Design of an antibody Fv against UPF0235 protein HYPDE_39368

The target is UPF0235 protein HYPDE_39368 from Pseudomonadota.

Target sequence: MSDVRDGAFPERKPWRHGAACVIAHFRLTPKSSKDAVEGVTSTSDGPAFQARVRAVPEHGAANEALEELVARWLNLPKRSVSLASGGKSRLKALRIAGEPEALDRLLQMKINEFQR

Starting Fv, with VH and VL each numbered sequentially: VH: QVQLQQSDAELVKPGASVKISCKASGYDITKYFIHWVKQKPEQGLEWIGYIYLQVLFTKYNEKFKGKATLTADKSSSTAYMQLNSLTSEDSAVYFCKMWPDDYWGQGTTLTVSS VL: DIVMTQSQKFMSTSLGNRVSVTCKASQNIDTYLAWFQQKPGQSPKTLIYSASKRFSGVPDRFTGSGSGTDFTLTINNVQSEDLAEYFCQQDYKTPRTFGGGTKLEIK

Predicted complex (target, then binder):
Amino acid sequence: MSDVRDGAFPERKPWRHGAACVIAHFRLTPKSSKDAVEGVTSTSDGPAFQARVRAVPEHGAANEALEELVARWLNLPKRSVSLASGGKSRLKALRIAGEPEALDRLLQMKINEFQR
Amino acid sequence: QVQLQQSDAELVKPGASVKISCKASGYDITKYFIHWVKQKPEQGLEWIGYIYLQVLFTKYNEKFKGKATLTADKSSSTAYMQLNSLTSEDSAVYFCKMWPDDYWGQGTTLTVSS
Amino acid sequence: DIVMTQSQKFMSTSLGNRVSVTCKASQNIDTYLAWFQQKPGQSPKTLIYSASKRFSGVPDRFTGSGSGTDFTLTINNVQSEDLAEYFCQQDYKTPRTFGGGTKLEIK
Repeated sequence: MSDVRDGAFPERKPWRHGAACVIAHFRLTPKSSKDAVEGVTSTSDGPAFQARVRAVPEHGAANEALEELVARWLNLPKRSVSLASGGKSRLKALRIAGEPEALDRLLQMKINEFQR
Repeated sequence: QVQLQQSDAELVKPGASVKISCKASGYDITKYFIHWVKQKPEQGLEWIGYIYLQVLFTKYNEKFKGKATLTADKSSSTAYMQLNSLTSEDSAVYFCKMWPDDYWGQGTTLTVSS
Repeated sequence: DIVMTQSQKFMSTSLGNRVSVTCKASQNIDTYLAWFQQKPGQSPKTLIYSASKRFSGVPDRFTGSGSGTDFTLTINNVQSEDLAEYFCQQDYKTPRTFGGGTKLEIK
């Protein structure tokens, strides 16, 4: 399925609805100078949130750090955020537990904050 | 540890309004979805709706639109449900519940009596 | 709206027996189903989430099974404290909907 074009059709978002969750896509840079979610970037699988963590990419440390970072970034309980796929990849999919319609609003608000 | 403390039982007359509170003692209510549930012995459990304070979002069961209004106050970590135009059909126990962590309030019994 | 049906409203059993409470969804809800226990005069308590996962602190004699539309809560070695009403609830989509409940009586 091709991209939805800007203007007549909305751009694809870096997340999609699941049952009682959203699945959000991240591009992770480990072993960085900071822990941050910094914007949206294009990837081979579509748009993803750009994230950096200090943790090294060994023994699952970077994955755990990403989960914690995203929970803090969204102000959600730590258990609400878990890795859904991409354990050894820079391209991660995280499951974020919550009501999908409300999480749409939250994630859009966070995207808008990047553009300031 | 998160705990939900609901306001005391209410006895009210038909046509009145009531506001039930649900105070979260474990802090930061904005991290959670606060759901409300009605329970009558013969009719079971009904979902009323939820509020998500981070983005000031509410969603209602269509059956309860106009009957229930959900609000919250971040500074006191308290969610509220107002019920309007009360009739005997509104007599029930009302629960608040945090989701996804599934903490339930103790329930508030509402009796509407002429 | 997704209709959740618990066809047995009352069940009676003896201590130590095994009992199964059933719940049927009007459409496929995958495994997005929870079981609650409610003792008289108390708020509900979560037993099972995601159809088969036991909530923290719940004895292992409570098990959940099923997916799609047909779900079962099984209570092995029934104890006197299991006197309660048992409800299923789907958390697949809004509005959240509940089964009508099954009251368990113990001799």

All structures and outcomes described here are predictions from a structural model, and none was measured.

Trial 1. The replacement VH D102R reversed the charge of a CDR-H3 residue that had no lasting contact with the target. It was predicted to have no effect on binding. The arginine found no partner either, although VL Y32 gained a contact with target R95. The position probably lay too far from the target for its charge to matter, and the starting design remained the running best.

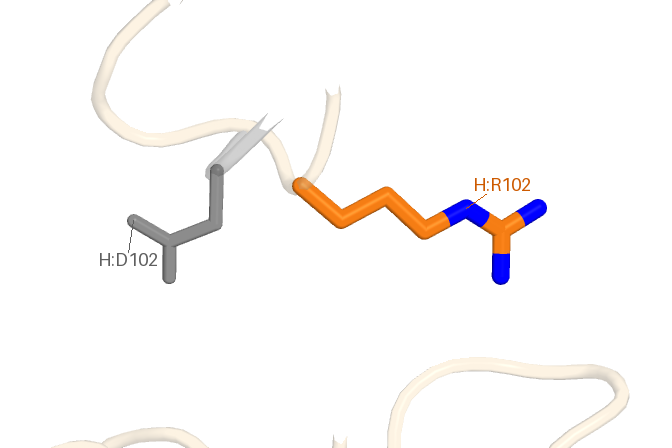
VH D102R, with the old side chain in gray and the new one in orange; target residues, blue in the close-ups, are too distant to be drawn here. These views use one predicted model apiece and draw its polar contacts as dashes; a bond that most other predictions lack is treated as absent in the text.

Trial 2. VH Y52E put an acid in place of a CDR-H2 tyrosine that rested against A102 and L106 on a target helix. The mutant was expected to bind far less avidly than the running best and was dropped. It could not be placed reliably on the target, so its contacts were unknown. A charged carboxylate was probably a poor substitute for a ring over this nonpolar patch.

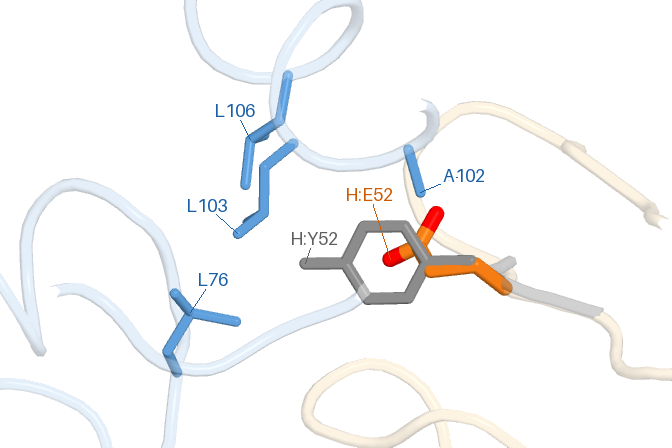
VH Y52E, with target L76, A102, L103 and L106.

Trial 3. VH T30Y and VH Y50R were made together. In CDR-H1, T30 had hydrogen-bonded to target N75, and in CDR-H2, Y50 had lain against target E99. The predicted effect on binding was strongly unfavorable, and neither was kept. VH R50 formed a salt bridge with E99, but VH Y30 only grazed N75. VH P100 and VL F55 reached target P77 and R79, respectively, while VH Y52 lost target L106 and VH W99 lost target A20. The Fv may have shifted at the expense of nonpolar packing, though neither replacement could be blamed alone.

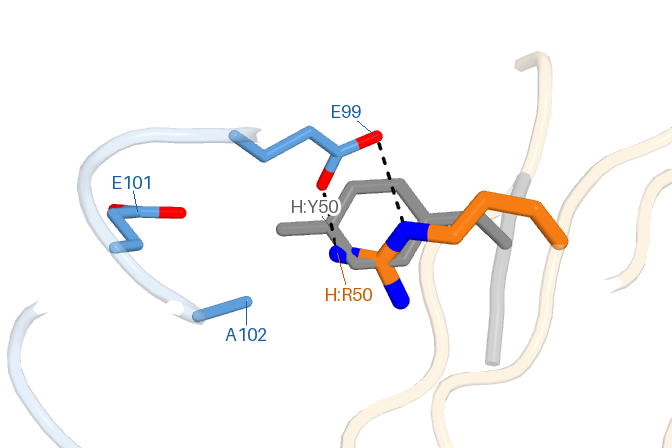
VH Y50R, with target E99, E101 and A102.

Trial 4. VH Y32R replaced the CDR-H1 tyrosine that leaned on P77 in a target loop. This probably impaired binding severely, and it was discarded. The model gave no dependable arrangement of the complex. One possible cause was the introduction of a long, positively charged side chain near a stretch of target that already carried K78 and R79.

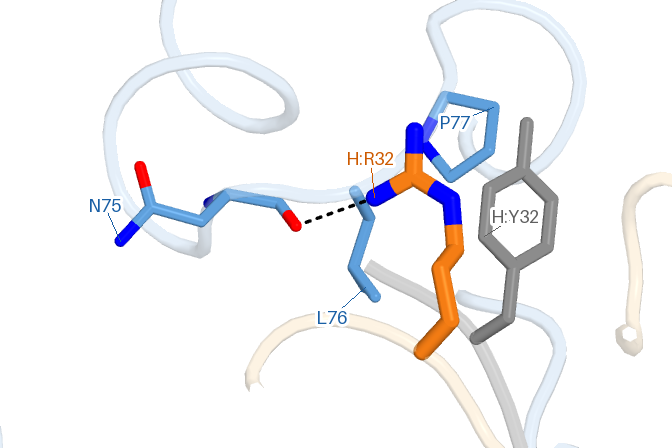
VH Y32R, with target N75, L76 and P77.

Trial 5. VH Y32I exchanged the same tyrosine, the partner of target P77, for a branched aliphatic residue. Against the target, the variant was predicted to perform on par with the running best, which stayed unchanged. The isoleucine made no persistent contact, VH D28 lost its hydrogen bond to target N75, and VH Y50 gained target A102. The ring thus seemed dispensable, suggesting that the trouble in trial 4 came from the arginine itself.

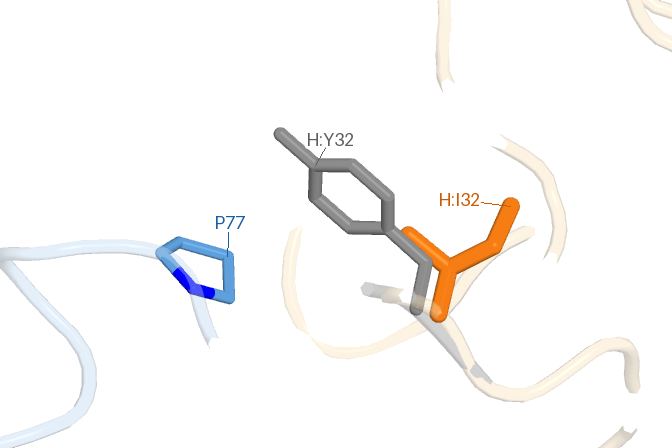
VH Y32I, with target P77.

Trial 6. VH W99F shrank a CDR-H3 tryptophan that touched target loop residues A20 and G98. The replacement was computed to be favorable for binding, and this design became the running best. The phenylalanine stayed against G98 and gave up A20. Glycine leaves the backbone exposed to a flat ring, and the smaller ring may have fitted there more easily, but the contacts alone did not explain the gain.

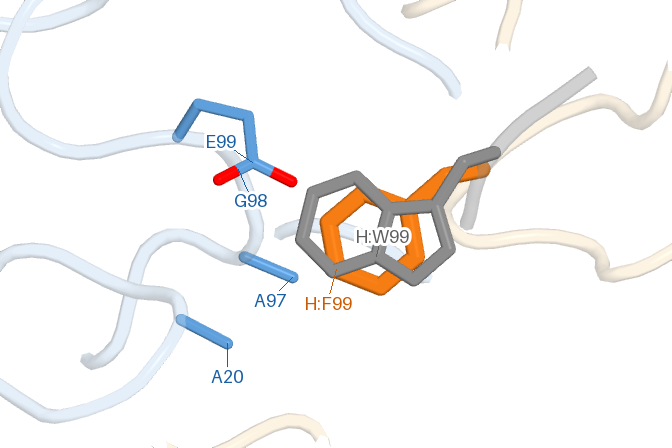
VH W99F, with target A20, A97, G98 and E99.

Trial 7. VH Y50A removed the ring that lay against target E99. The model indicated no effect on binding, and the tyrosine was retained. The alanine was out of reach of the target. VH F33 lost target L103, VH Y52 lost target A102, and VH H35 lost a hydrogen bond to E99. In exchange, VH V55 reached A102, and the backbone of VH V55 and L56 hydrogen-bonded to target R105. CDR-H2 apparently resettled on the helix, with gains offsetting losses.

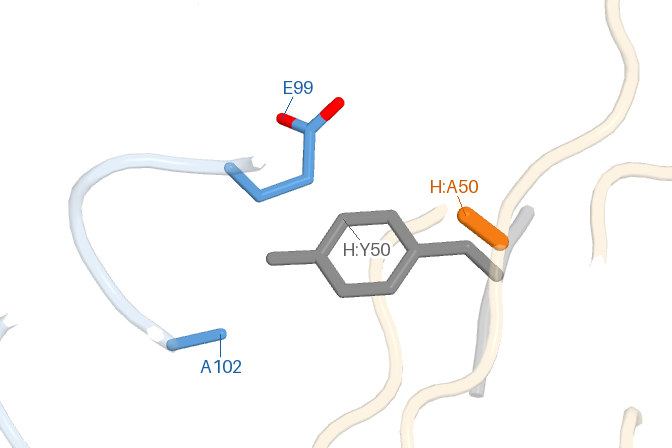
VH Y50A, with target E99 and A102.

Trial 8. VH K31L was combined with VH Y52V. The CDR-H1 lysine had run alongside target N75 and P77, and the tyrosine had covered target A102 and L106. The double mutant was expected to bind much less avidly than the running best and was set aside. No trustworthy binding geometry emerged. Valine may have been too short to stand in for the ring, but the loss of the lysine could also have contributed.

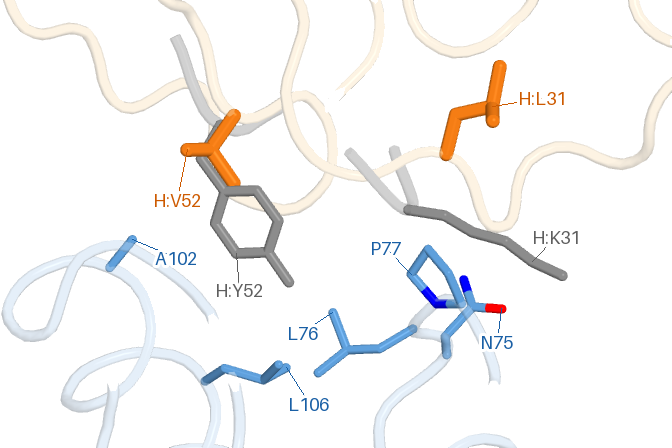
VH Y52V and VH K31L, with target N75, L76, P77, A102 and L106.

Trial 9. VH F57Q put a polar amide in place of a CDR-H2 ring that spanned target E101, A102 and R105. Its computed effect on binding was highly unfavorable, so the phenylalanine stayed. The glutamine held only A102. VH F33 lost target L103 and VH H35 lost its bond to target E99, while VH V55 gained A102 and VH P100 gained target P77. The broad ring had probably covered the aliphatic stems of E101 and R105 in a way that a flexible amide could not.

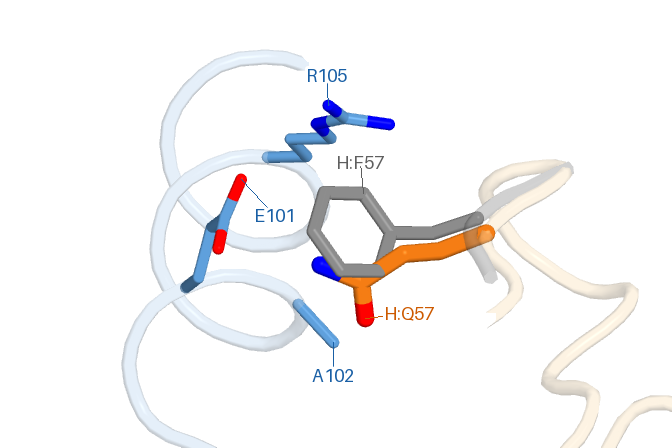
VH F57Q, with target E101, A102 and R105.

Trial 10. VH Q54L replaced a CDR-H2 glutamine that hydrogen-bonded to the backbone of target L74 and N75 and also touched target L106. It probably impaired binding and was not carried forward. The leucine preserved the L106 contact but had no group able to form hydrogen bonds. This pointed to the amide's bonds with the target backbone, at the end of a helix, as the useful part of the glutamine.

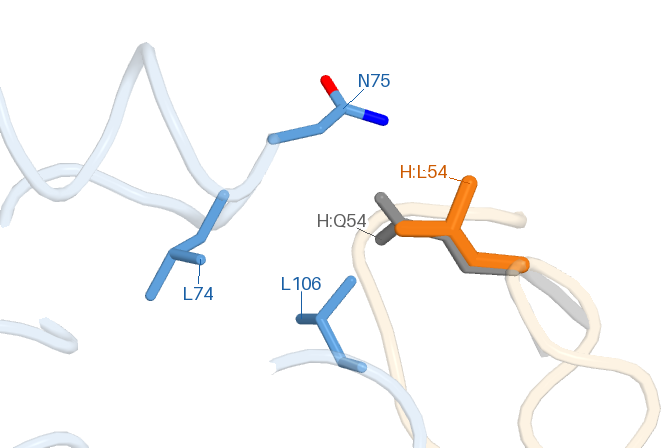
VH Q54L, with target L74, N75 and L106.

Trial 11. VH Y52V was paired with VL Y32D. The VH tyrosine had contacted target A102 and L106, and the VL tyrosine, in CDR-L1, had contacted target A19. In the prediction, the variant performed worse than the running best, and both replacements were dropped. The aspartate still touched A19, whereas the valine kept A102 but fell short of L106. Reduced coverage of the helix was a plausible cause, although a cost from the new charge could not be excluded.

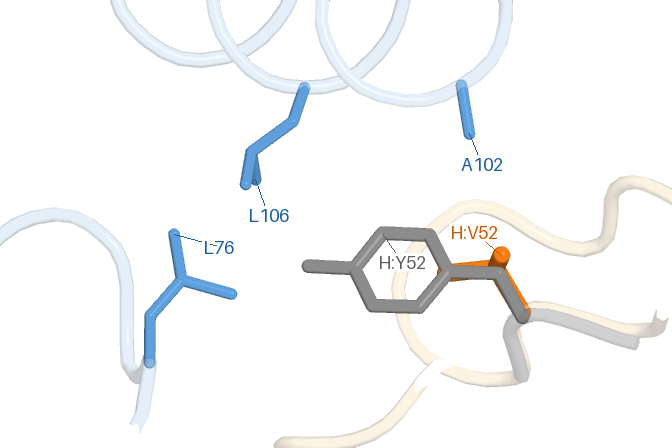
VH Y52V, with target L76, A102 and L106.

Trial 12. VL Y32N and VL Y92I replaced the tyrosines of CDR-L1 and CDR-L3 that both met target A19. The pair was predicted to be favorable for binding and joined VH W99F in the running best. The isoleucine kept the A19 contact, while the asparagine only brushed that residue. Farther away, VH K31 gained target L76 and VH Y50 gained target A102. Less bulk on VL may have let VH sit closer, but the two replacements were never tested separately.

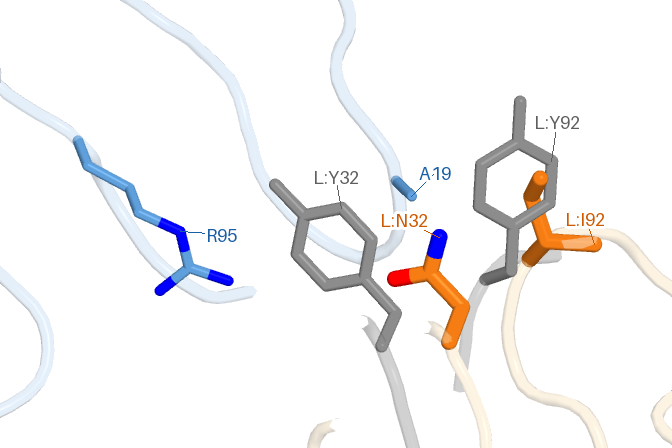
VL Y32N and VL Y92I, with target A19 and R95.

Trial 13. VH Y52Q placed a neutral amide where the tyrosine met target A102 and L106. It was predicted to weaken binding greatly, and the running best stood. The glutamine made no sustained contact with the target, and neighboring VH Q54 lost L106, although VH P100 gained target P77. Since glutamine fared badly just as glutamate had, the missing ring seemed a better explanation than charge alone.

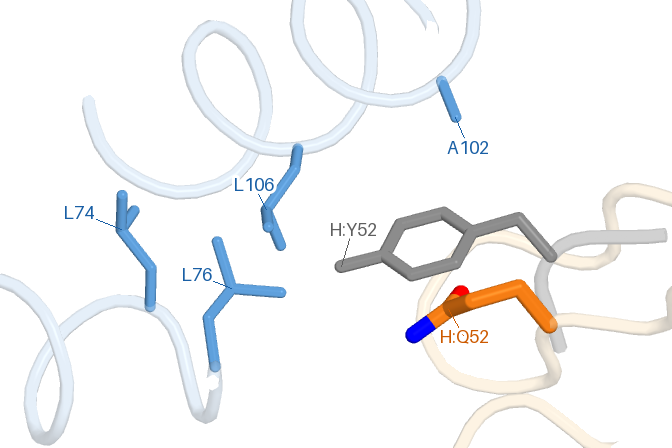
VH Y52Q, with target L74, L76, A102 and L106.

Trial 14. VH V55I added a methylene group to the CDR-H2 valine that nestled against target R105, L106 and M109. The mutant was expected to bind about as the running best did, so valine was retained. The isoleucine touched the same residues, while VH Q54 lost L106. Either branched side chain apparently suited this part of the helix, and the extra carbon brought no evident benefit.

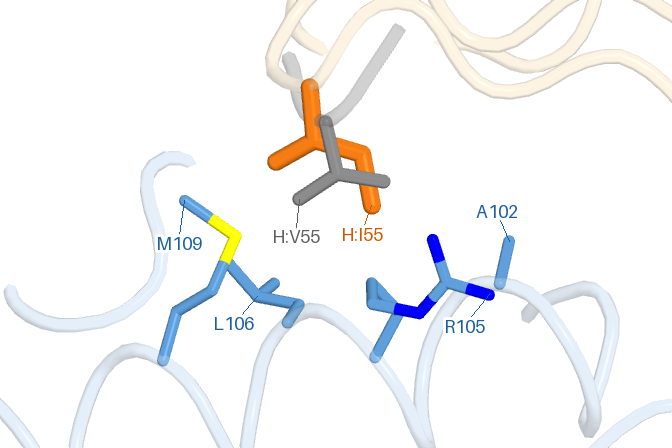
VH V55I, with target A102, R105, L106 and M109.

Trial 15. VH T30R replaced the CDR-H1 threonine that hydrogen-bonded to target N75. The modelled effect on binding was neutral, and it was not adopted. The arginine made only glancing contact with N75, so the threonine's bond was probably worth little. This cast more suspicion on VH Y50R in trial 3, without settling the matter, since a tyrosine at VH position 30 might behave differently from an arginine.

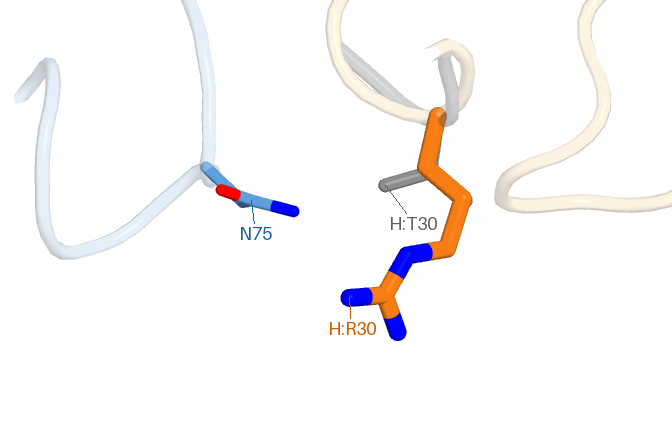
VH T30R, with target N75.

Trial 16. VH F33L replaced the CDR-H1 ring that sat against target G98, E99, A102 and L103, where a loop enters the helix. This probably impaired binding by a wide margin, and it was discarded. The leucine reached only E99. VH K31 lost target L76 and VH H35 lost its hydrogen bond to E99, while VH P100 gained target P77. Hydrophobicity alone was evidently insufficient, and the site seemed to need the reach and flat face of the ring.

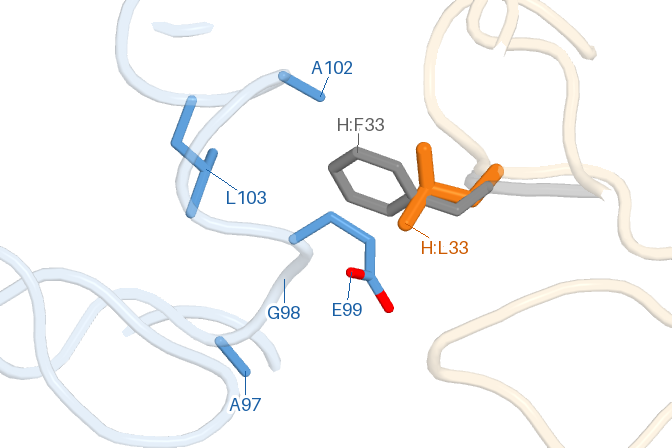
VH F33L, with target A97, G98, E99, A102 and L103.

Trial 17. VH K31R exchanged one basic residue for another where the lysine lay along target N75, L76 and P77. The variant was computed to perform on par with the running best, and the lysine stayed. The arginine remained against N75 and P77 and met L76 through a hydrogen bond to its backbone. Both long side chains seemed able to follow this loop, and the new bond may only have replaced interactions with water.

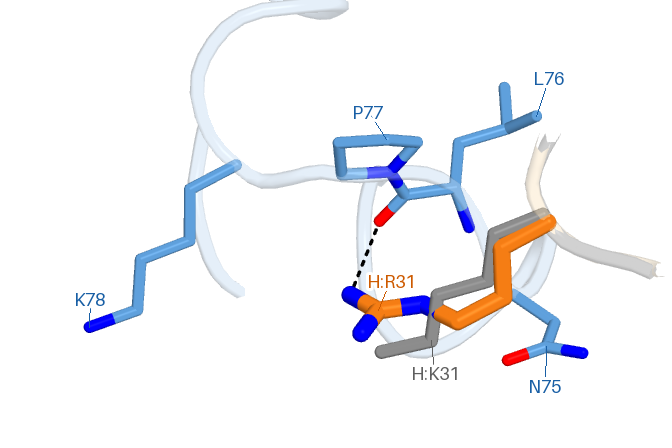
VH K31R, with target N75, L76, P77 and K78.

Trial 18. VH Y52F removed the hydroxyl from the ring that contacted target A102 and L106. It was predicted to be favorable for binding and was taken into the running best. The phenylalanine kept both contacts and added target L76, although VH Q54 lost L106. Together with the glutamate, glutamine and valine variants, this suggested a nonpolar pocket that needed a full ring and accepted it more readily without a polar tip.

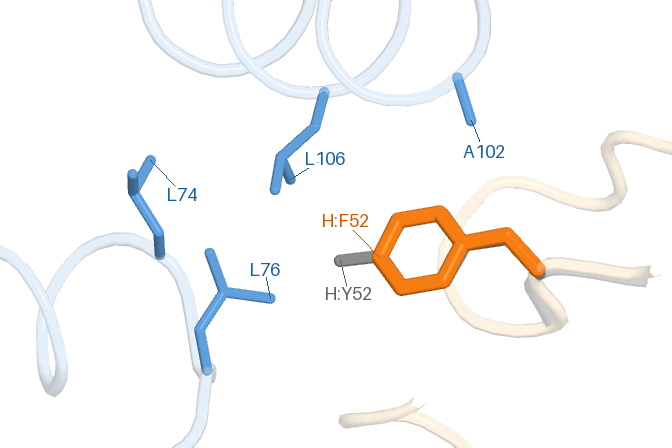
VH Y52F, with target L74, L76, A102 and L106.

The best design overall carried VH Y52F, VH W99F, VL Y32N and VL Y92I. It was predicted to bind far better than the starting design, and its interface was modelled with confidence.

Final sequence: VH: QVQLQQSDAELVKPGASVKISCKASGYDITKYFIHWVKQKPEQGLEWIGYIFLQVLFTKYNEKFKGKATLTADKSSSTAYMQLNSLTSEDSAVYFCKMFPDDYWGQGTTLTVSS VL: DIVMTQSQKFMSTSLGNRVSVTCKASQNIDTNLAWFQQKPGQSPKTLIYSASKRFSGVPDRFTGSGSGTDFTLTINNVQSEDLAEYFCQQDIKTPRTFGGGTKLEIK

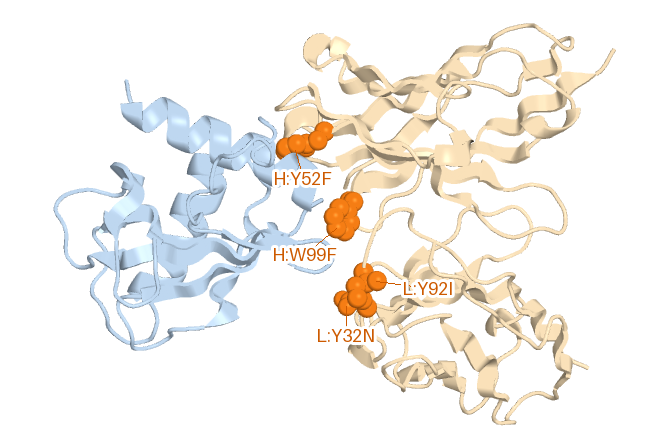
The whole final complex, with the target in pale blue, the binder in pale orange and the side chains that differ from the start as orange spheres.

The predictions favored an interface carried by VH aromatic rings on the target helix from E101 to M109 and the loops beside it. VH F33 covered target G98, E99, A102 and L103, VH F52 lay against target L76, A102 and L106, and VH F57 spanned target E101, A102 and R105. Phenylalanine was the best residue tried at each. VH position 55 accepted valine or isoleucine against target R105, L106 and M109, and VH position 99 preferred phenylalanine to tryptophan over target G98. Near target A19, asparagine and isoleucine at VL positions 32 and 92 were favored as a pair over the tyrosines.

Among the polar contacts, the predictions favored keeping VH Q54, whose amide still bonded to the target N75 backbone in the final design. That model also held salt bridges from VH K59 to target E101, VH D101 to target R79 and VL R96 to target E99, plus a hydrogen bond from VH H35 to E99, though no trial replaced these residues. VH positions 30, 31, 32, 50 and 102 each tolerated a replacement without a predicted gain.

The changes to avoid, by these predictions, were polar or smaller aliphatic side chains in place of the central rings, leucine at VH position 54 and arginine at VH position 32. A new salt bridge or hydrogen bond was no guarantee of improvement, and every gain came with smaller side chains while the rings at VH positions 33, 52 and 57 stayed in place.